# Fitting a minibinder to a DUF5615 domain-containing protein

How does a small protein grip a surface where oily side chains lie among charged ones? It must cover the nonpolar atoms closely while leaving the charges either a partner or access to water. That is the problem at this largely helical site on a DUF5615 domain-containing protein, approached here by an 80-residue minibinder. All structures and binding outcomes below are computed predictions, with nothing measured at the bench.

Target sequence: MKIVRYSELGNHVREEMKGARWILLHQDELQDALGALMFAELDGVLVAVDHRGSIPDDGLWRRAVHLLLVSSDLDADEIRLKTGITKVVAGDDTSLEEHLW

Starting binder: ERVVPGAVFLTPEEERVAEEVAEDLREMVAPRGFRLRVKWRPGIVAFAITSVDDISDEEAREIRREAIEFFRRRLRERLQ

Structure prediction before any mutation:
């Protein structure tokens, strides 16, 4: 399974994303990455976001997100039901990679 | 040529005025030598700002930040 980290993505987005199933983001990268994916016509790439640095603000951007990792003190089931995100994980001692499908 | 992508998340209310705001953004960036392309998805407008001149990474980050801030401000103004 091919995984790409947005922070390591260079200037050749389509080529570097070729065959990728997942893009992994930190919470601050979502708007940039989403724009880049939409204009590169990479609609089939699943988006995973590490959002443990803050409380998620607005549920609207979460429609673009398939996996959300939040701090262990938040209620993952509540967030999943409120947002409709496919999978929400609450945990401090884990990584996005452990929860991909 | 340099392409600077970004996106703005929209409420249903904001979606109803977002095309007008996108035109405002195009008018704001055009005199500065930038072209604007937009793509629409439910609840999201993505944009690509294209520079005819070379610009630095810092300049690209700045125009993206400016564009997002401008877009959000005009949405608020048009929804008053």
């Amino acid at each position: 399974m091919k995984i790409v980290r947005y922070s390591e993505l260079g200037n050749h987005v389509r080529e570097e994303m070729k065959g990728a199933r997942w893009i992994l983001l930190h919470q601050d990268e979502l708007q940039d990455a989403l724009g880049a994916l939409m204009f590169a016509e990479l609609d089939g790439v699943l988006v995973a976001v590490d959002h443990r640095g803050s409380i998620p603000d607005d549920g609207l951007w979460r429609r673009a997100v398939h996996l959300l990792l939040v701090s262990s003190d938040l209620d993952a089931d509540e967030i999943r039901l409120k947002t409709g995100i496919t999978k929400v994980v609450a945990g401090d001692d884990t990584s996005l990679e452990e929860h991909l499908w | 040529e340099r392409v600077v992508p970004g996106a703005v998340f929209l409420t249903p209310e904001e979606e109803r005025v977002a095309e007008e705001v996108a035109e405002d953004l195009r008018e704001m960036v055009a005199p500065r030598g930038f072209r604007l392309r937009v793509k629409w998805r439910p609840g999201i407008v993505a944009f690509a700002i294209t520079s005819v001149d070379d610009i630095s990474d810092e300049e690209a980050r700045e125009i993206r930040r400016e564009a997002i801030e401008f877009f959000r401000r005009r949405l608020r103004e048009r929804l008053q």

The binder lays three strands against the target. Strand 1 runs past target Q31, L34 and G35 toward L60, strands 2 and 3 cover target M38 and F39, and helix 2 reaches target D32. Each trial alters the template, meaning the best design so far.

## The sheet and the target's helical face

What follows from R37I+F47R, given that binder R37 on strand 2 rests against target F39 and binder F47 on strand 3 only grazes it?

The variant is predicted to bind far worse, and the template stays. No reliable placement emerges, so its contacts are unknown. Isoleucine may lack the reach of arginine, or a charge at position 47 may disturb the binder's own packing.

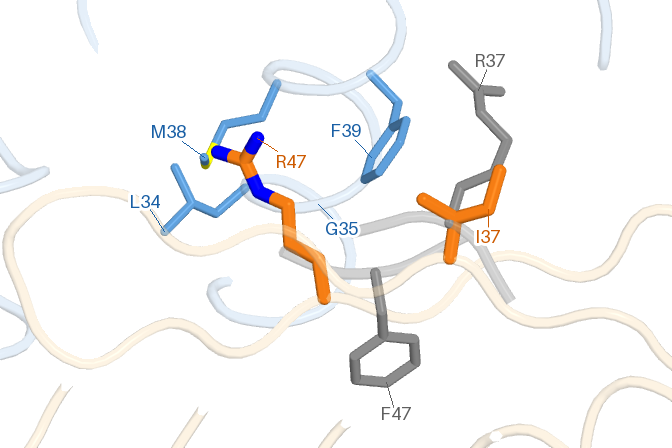
F47R and R37I laid onto the earlier design's pose, with old side chains gray, new ones orange, and target L34, G35, M38 and F39 blue. Throughout, dashed lines are the polar contacts of just the one model drawn; the text counts only contacts that most of the models share.

Binder R41, also on strand 2, lies against target M38 and forms a salt bridge with target D43. How does R37T+R41M fare, replacing both this arginine and the one over target F39?

The pair is predicted to be severely damaging and is dropped. Again the complex cannot be modelled with confidence. Arginine offers a long hydrocarbon stem with a charged tip, a combination that may suit the border of a nonpolar patch, but either change could be responsible.

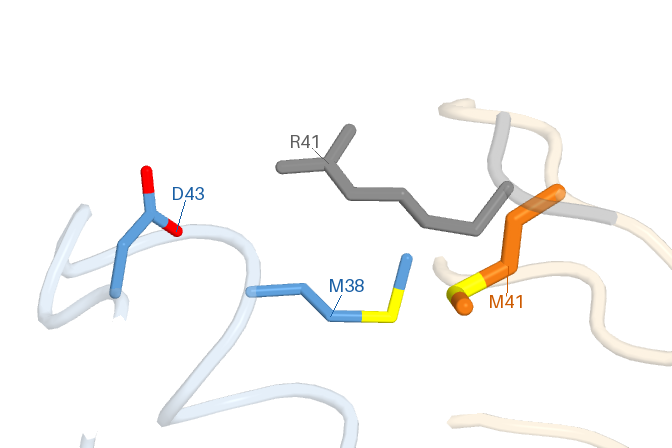
R41M beside target M38 and D43.

On strand 1, binder A7 hydrogen-bonds through its backbone to target Q31 and touches target L34. Binder R37 meets target F39, and R64 on helix 2 makes a salt bridge with target D32. What does A7T+R37E+R64E do?

This design is expected to be a weaker binder and is not kept. The pose shifts: T7 meets target Q31 and G35 and retains a hydrogen bond to Q31, but the backbone-to-backbone bond disappears. E37 still touches target F39, E64 has no lasting partner, and binder P5 leaves target G35 and A36. Crowding by the branched threonine and repulsion between E64 and target D32 are both plausible causes.

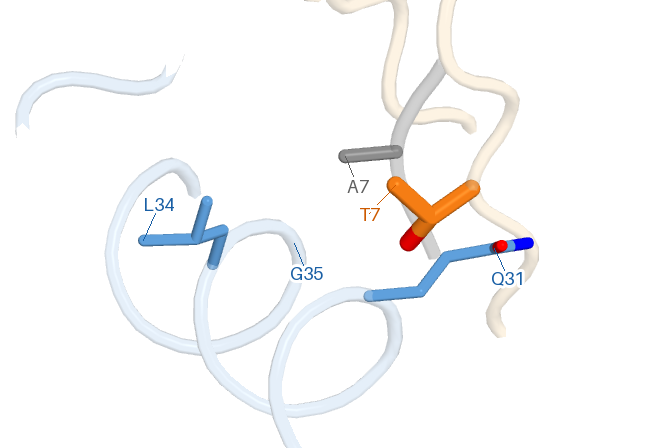
A7T with target Q31, L34 and G35.

Binder F9 on strand 1 contacts target L30, Q31, L34, L60 and W61. Binder A46 on strand 3 sits against target M38 and F39, while I68 on helix 2 brushes target Q31. What becomes of F9I+A46V+I68Q?

Predicted binding is far worse, leaving the template as it is. There is no dependable pose to inspect. Valine may be too bulky where alanine lies close to the target, although this trial cannot separate that from the other changes.

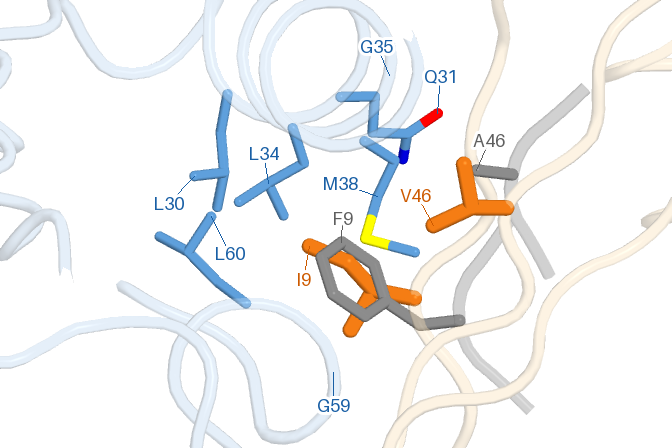
F9I and A46V among target L30, Q31, L34, G35, M38, G59 and L60.

## Strand 1 and its surroundings

Near the beginning of strand 1, binder P5 covers target G35 and A36, and binder G6 skims target Q31 and G35. What is the effect of P5Y+G6A?

The pair is predicted to be advantageous, and both changes enter the template. Y5 keeps the proline's contacts and also reaches target F39, while A6 makes only glancing contact with target Q31, D32 and G35. Binder R37 now lies near the like charge of target R14. The ring may bury more surface, and replacing proline and glycine may regularize the strand, but neither change is tested alone.

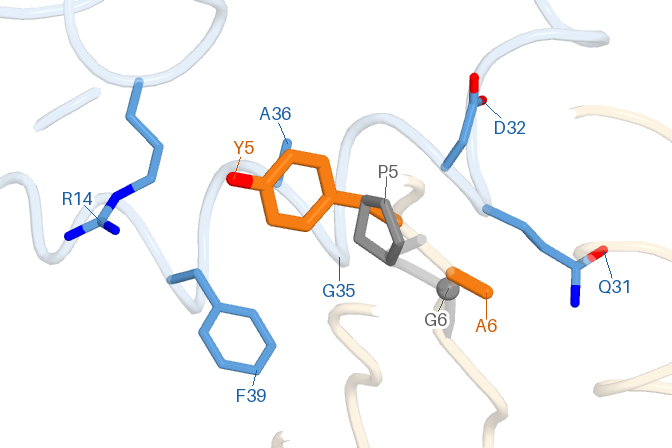
P5Y and G6A with target R14, Q31, D32, G35, A36 and F39.

In this template, binder F9 touches target L34, L60 and W61, binder F47 grazes target F39, and E27 on helix 1 has no persistent target contact. How does F9A+E27R+F47L compare?

The changes are predicted to be tolerated, with no clear gain, and are not adopted. A9 retains only target L60, R27 stays off the interface, and L47 remains marginal. Binder A7 also loses a hydrogen bond to target Q31. The large ring at position 9 seems to contribute less than its contacts suggest.

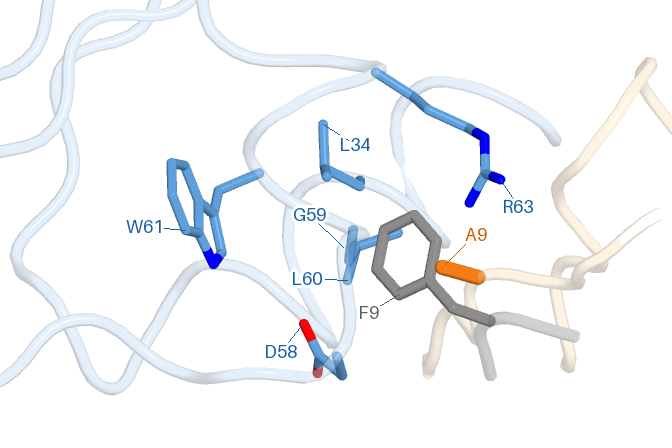
F9A with target L34, D58, G59, L60, W61 and R63.

## Around target M38 and F39

Binder P31 on helix 1 makes no sustained contact with the target, and binder W40 on strand 2 just reaches target M38. What happens with P31G+W40Y?

The variant is predicted to bind about as well, so the template is unchanged. Y40 is as peripheral as the tryptophan, which probably explains the tolerance. Binder K39 loses its hydrogen bond to the backbone of target M38 without an evident net cost.

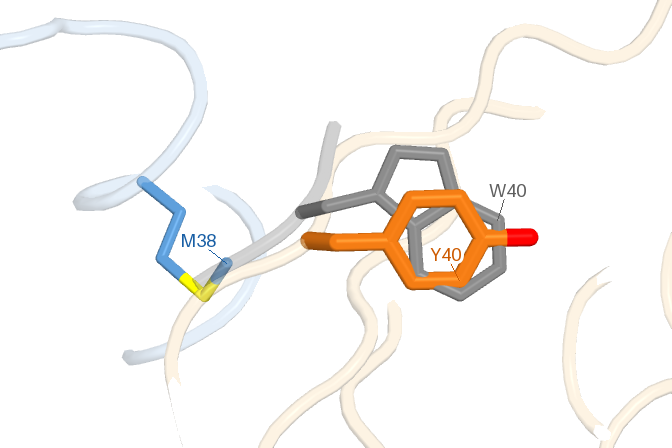
W40Y next to target M38.

What about W40Y+A46L, which combines that change near target M38 with one at binder A46, now nestled against target G35, M38 and F39?

This is expected to be a much weaker binder and is set aside. No trustworthy pose is found. Since W40Y is tolerated in the preceding trial, suspicion falls on leucine, which probably needs more room than exists between the sheet and the target helix.

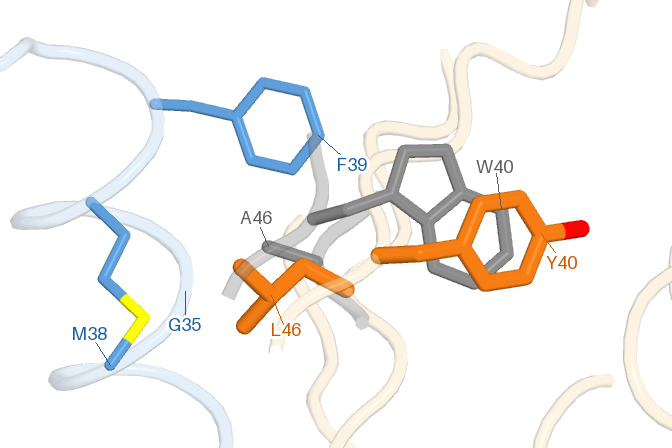
A46L and W40Y with target G35, M38 and F39.

Binder F9 lies against target L34, L60 and W61, and binder R41 leans on target M38, without its earlier salt bridge in this template. Where does F9M+R41L lead?

It is predicted to bind worse and is not carried forward. M9 only skims target L34 and W61, while L41 still meets target M38. Because alanine can stand in at position 9, losing the ring is an insufficient explanation. The lost contact with target L60, which alanine keeps, or the removal of R41 may matter more.

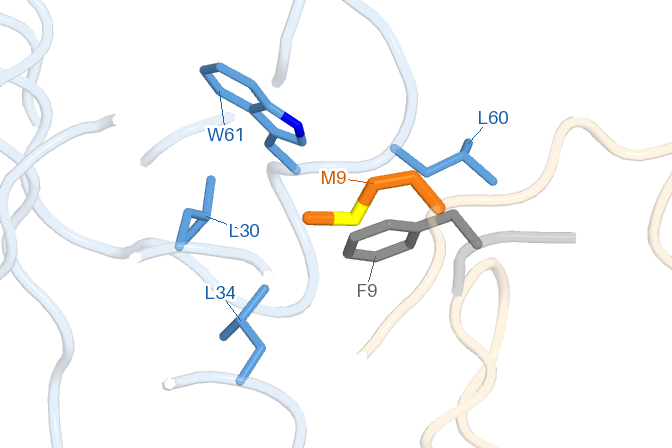
F9M with target L30, L34, L60 and W61.

On strand 3, binder I44 contacts target M38 and binder A48 contacts target F39, which V38 on strand 2 also brushes. How does V38Y+I44F+A48S perform?

The combination is predicted to be damaging, and the template holds. Each new residue keeps its predecessor's partner, binder A7 and F9 gain packing against target Q31, and binder R37 is no longer close to target R14. These contacts do not explain the decline. Placing a polar serine against an aromatic ring is one possible cost.

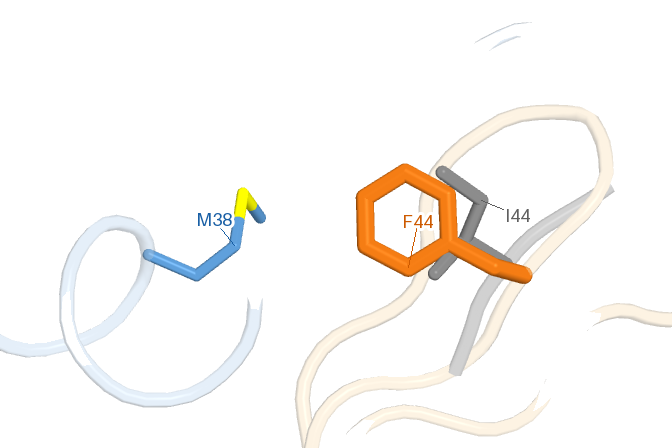
I44F beside target M38, with the old binder laid onto the new pose.

What if two side chains shrink, in A46G+R64A? Binder A46 fits against target G35, M38 and F39, and binder R64 pairs with target D32.

Both changes together are predicted to be tolerated, though neither is retained. G46 has only faint contact with target M38 and F39, and A64 has no stable partner. Position 46 appears to accept a smaller residue more readily than a larger one, and the salt bridge seems dispensable here.

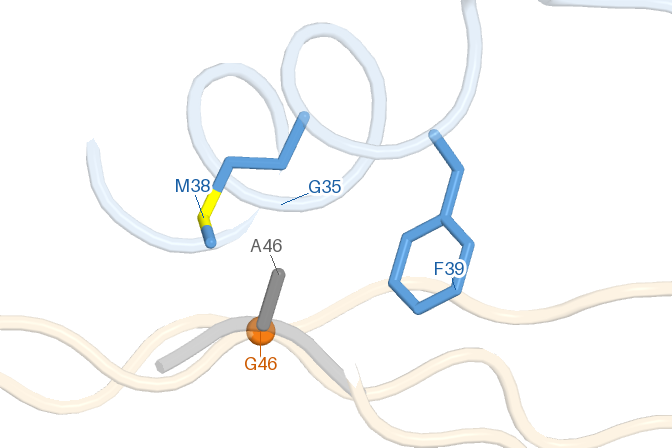
A46G with target G35, M38 and F39.

Binder R2 on strand 1 grazes target N11, binder W40 grazes target M38, and binder A46 sits against target G35, M38 and F39. What is the result of R2Q+W40Y+A46V?

The design is predicted to bind far worse and is discarded. It yields no credible pose, like every variant with valine or leucine at position 46. Although those changes never occur alone, the pattern suggests a space that fits little more than a methyl group.

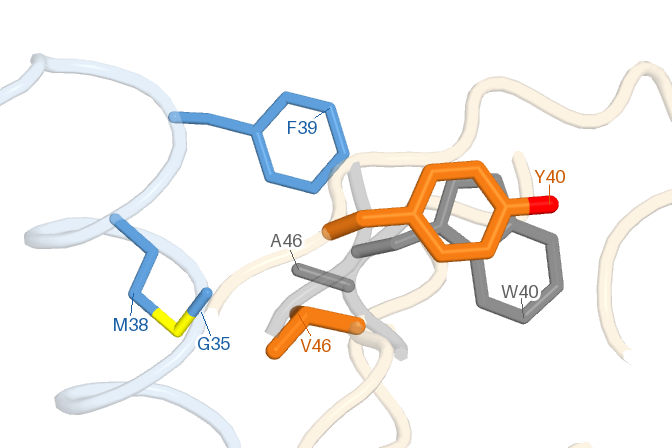
A46V and W40Y with target G35, M38 and F39.

## The target L60 patch and the binder's helices

How does the binder respond to F9K+R64K, where its F9 touches target L34, L60 and W61 and its R64 bridges to target D32?

The result is expected to be a weaker binder, so the template stands. K9 forms a salt bridge with target D57 and contacts target L60 and W61, while K64 preserves the bridge to target D32. The new ion pair may not repay the cost of drawing lysine out of water beside nonpolar residues, though K64 could also contribute.

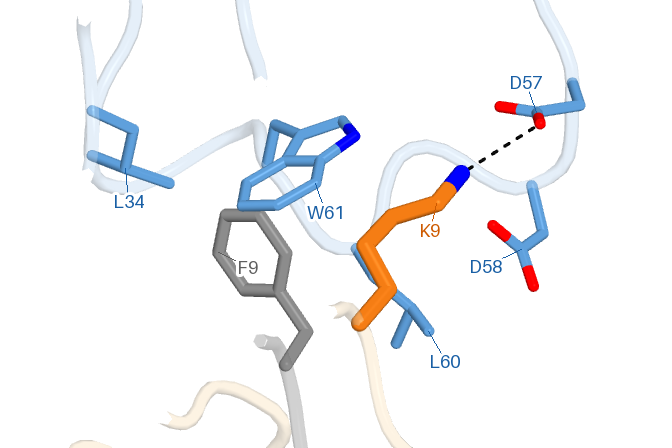
F9K with target L34, D57, D58, L60 and W61.

F9A+E62R removes that same ring from target L34, L60 and W61 and reverses the charge of binder E62, a helix 2 residue with no regular target partner. Which way does it go?

This variant is predicted to bind better and becomes the template. A9 touches target L60, and R62 makes no lasting contact. F9A brings no net gain alongside E27R+F47L, so the companion changes evidently matter. R62 might act through overall charge or the binder's own structure, but the contacts do not account for the gain.

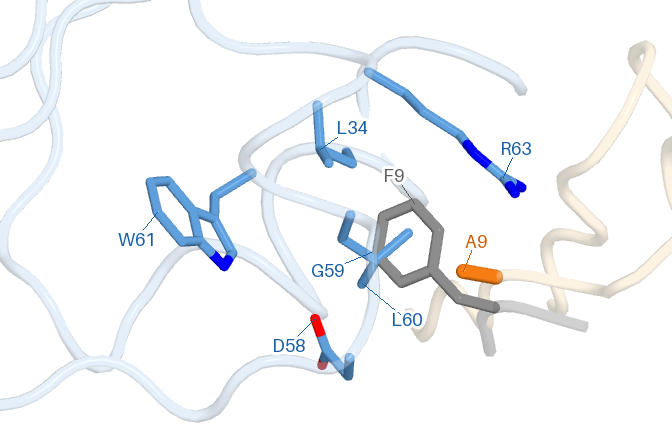
F9A near target L34, D58, G59, L60, W61 and R63.

Binder M28 and R32 on helix 1 have no consistent contact with the target, and binder W40 only brushes target M38. What comes of M28K+R32Q+W40Y?

The set is predicted to be advantageous, and all three join the template. K28 and Q32 remain off the interface, and Y40 still just reaches target M38, so no new contact explains the result. An indirect effect on the fold supporting the sheet is possible.

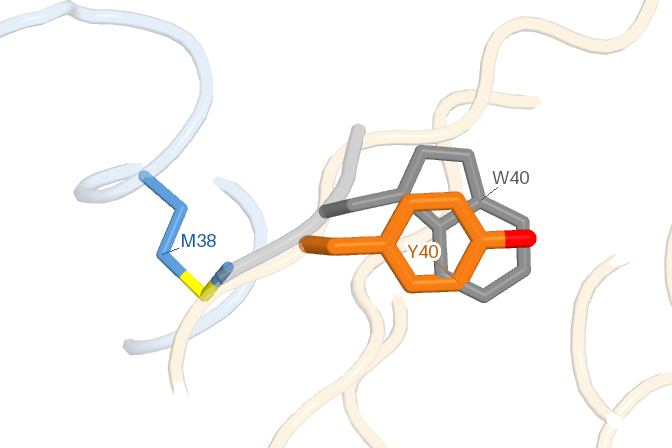
W40Y alongside target M38.

## Across strands 1 and 2

Binder A7 shares a backbone-to-backbone hydrogen bond with target Q31 and now contacts target L34 and L60, while binder R41 rests on target M38. What does A7F+R41I bring?

The pair is predicted to be highly damaging and is left behind. F7 meets target Q31, G35 and M38 but lacks the backbone bond, and I41 stays on target M38. Binder I44 loses target L34 and M38, and binder R64 no longer lies against target D32. As with threonine, a larger residue at position 7 may pry the strand from its seat, although R41I may share the blame.

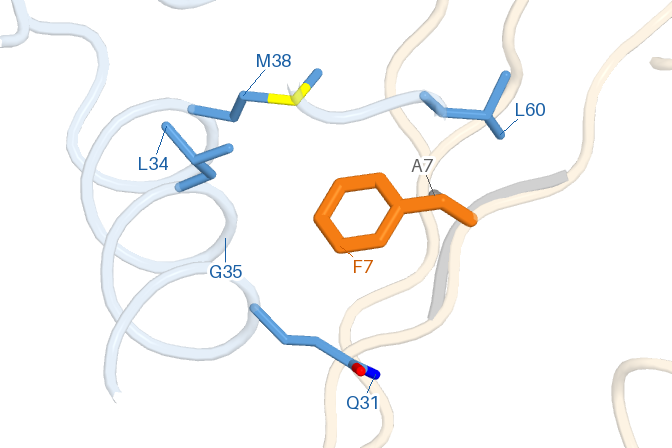
A7F with target Q31, L34, G35, M38 and L60, the old binder laid onto the new pose.

On strand 2, binder V38 lightly touches target F39 and binder Y40 lightly touches target M38. How does V38A+Y40K turn out?

It is expected to be about as strong a binder, and the template is retained. A38 and K40 keep the same slight contacts, while binder I44 loses target L34. These two side chains probably contribute little directly to the interface.

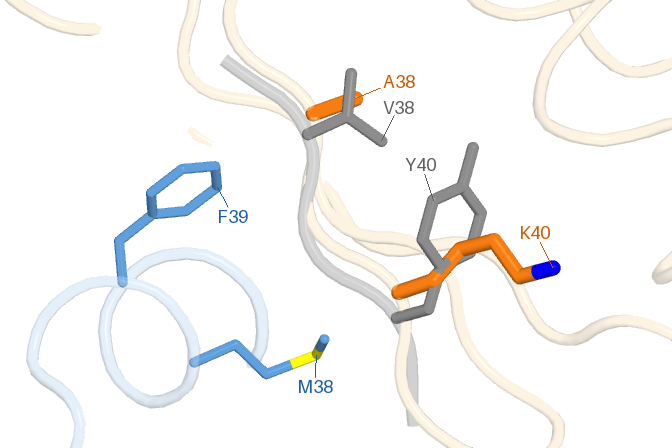
V38A and Y40K with target M38 and F39.

## The whole interface

The best design carries P5Y+G6A+F9A+M28K+R32Q+W40Y+E62R and is predicted to bind far better than the starting binder, with a confidently modelled interface.

Final sequence: ERVVYAAVALTPEEERVAEEVAEDLREKVAPQGFRLRVKYRPGIVAFAITSVDDISDEEARRIRREAIEFFRRRLRERLQ

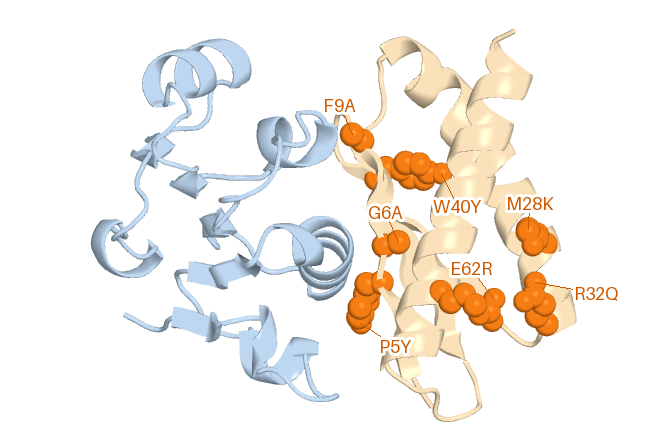
The final complex, with the target pale blue, the binder pale orange and side chains that differ from the start as orange spheres.

The predictions favor a sheet that lies close to the target, with small residues at its center. Alanine at binder position 7 permits the backbone bond to target Q31, and alanines at 46 and 48 lie beneath target F39, with A46 also meeting M38. Alanine suffices at binder position 9, where it contacts target G59, L60 and R63, and the backbones of binder L10 and G43 hydrogen-bond to that same arginine.

Larger side chains surround this center in the favored design. Binder Y5 covers target G35, A36 and F39, binder I44 spans target L34, M38, L60 and R63, and binder I68 meets target Q31. The binder's long, basic R37, K39 and R41 line target M38 and F39. Salt bridges join binder K39 to target E41 and binder R64 to target D32, though the latter appears optional.

The predictions disfavor variants with more bulk at binder positions 7 or 46, lysine or methionine at 9, or replacements for the arginines at 37 and 41. All these lessons come from combined changes, and the best supported is to keep position 46 no larger than alanine.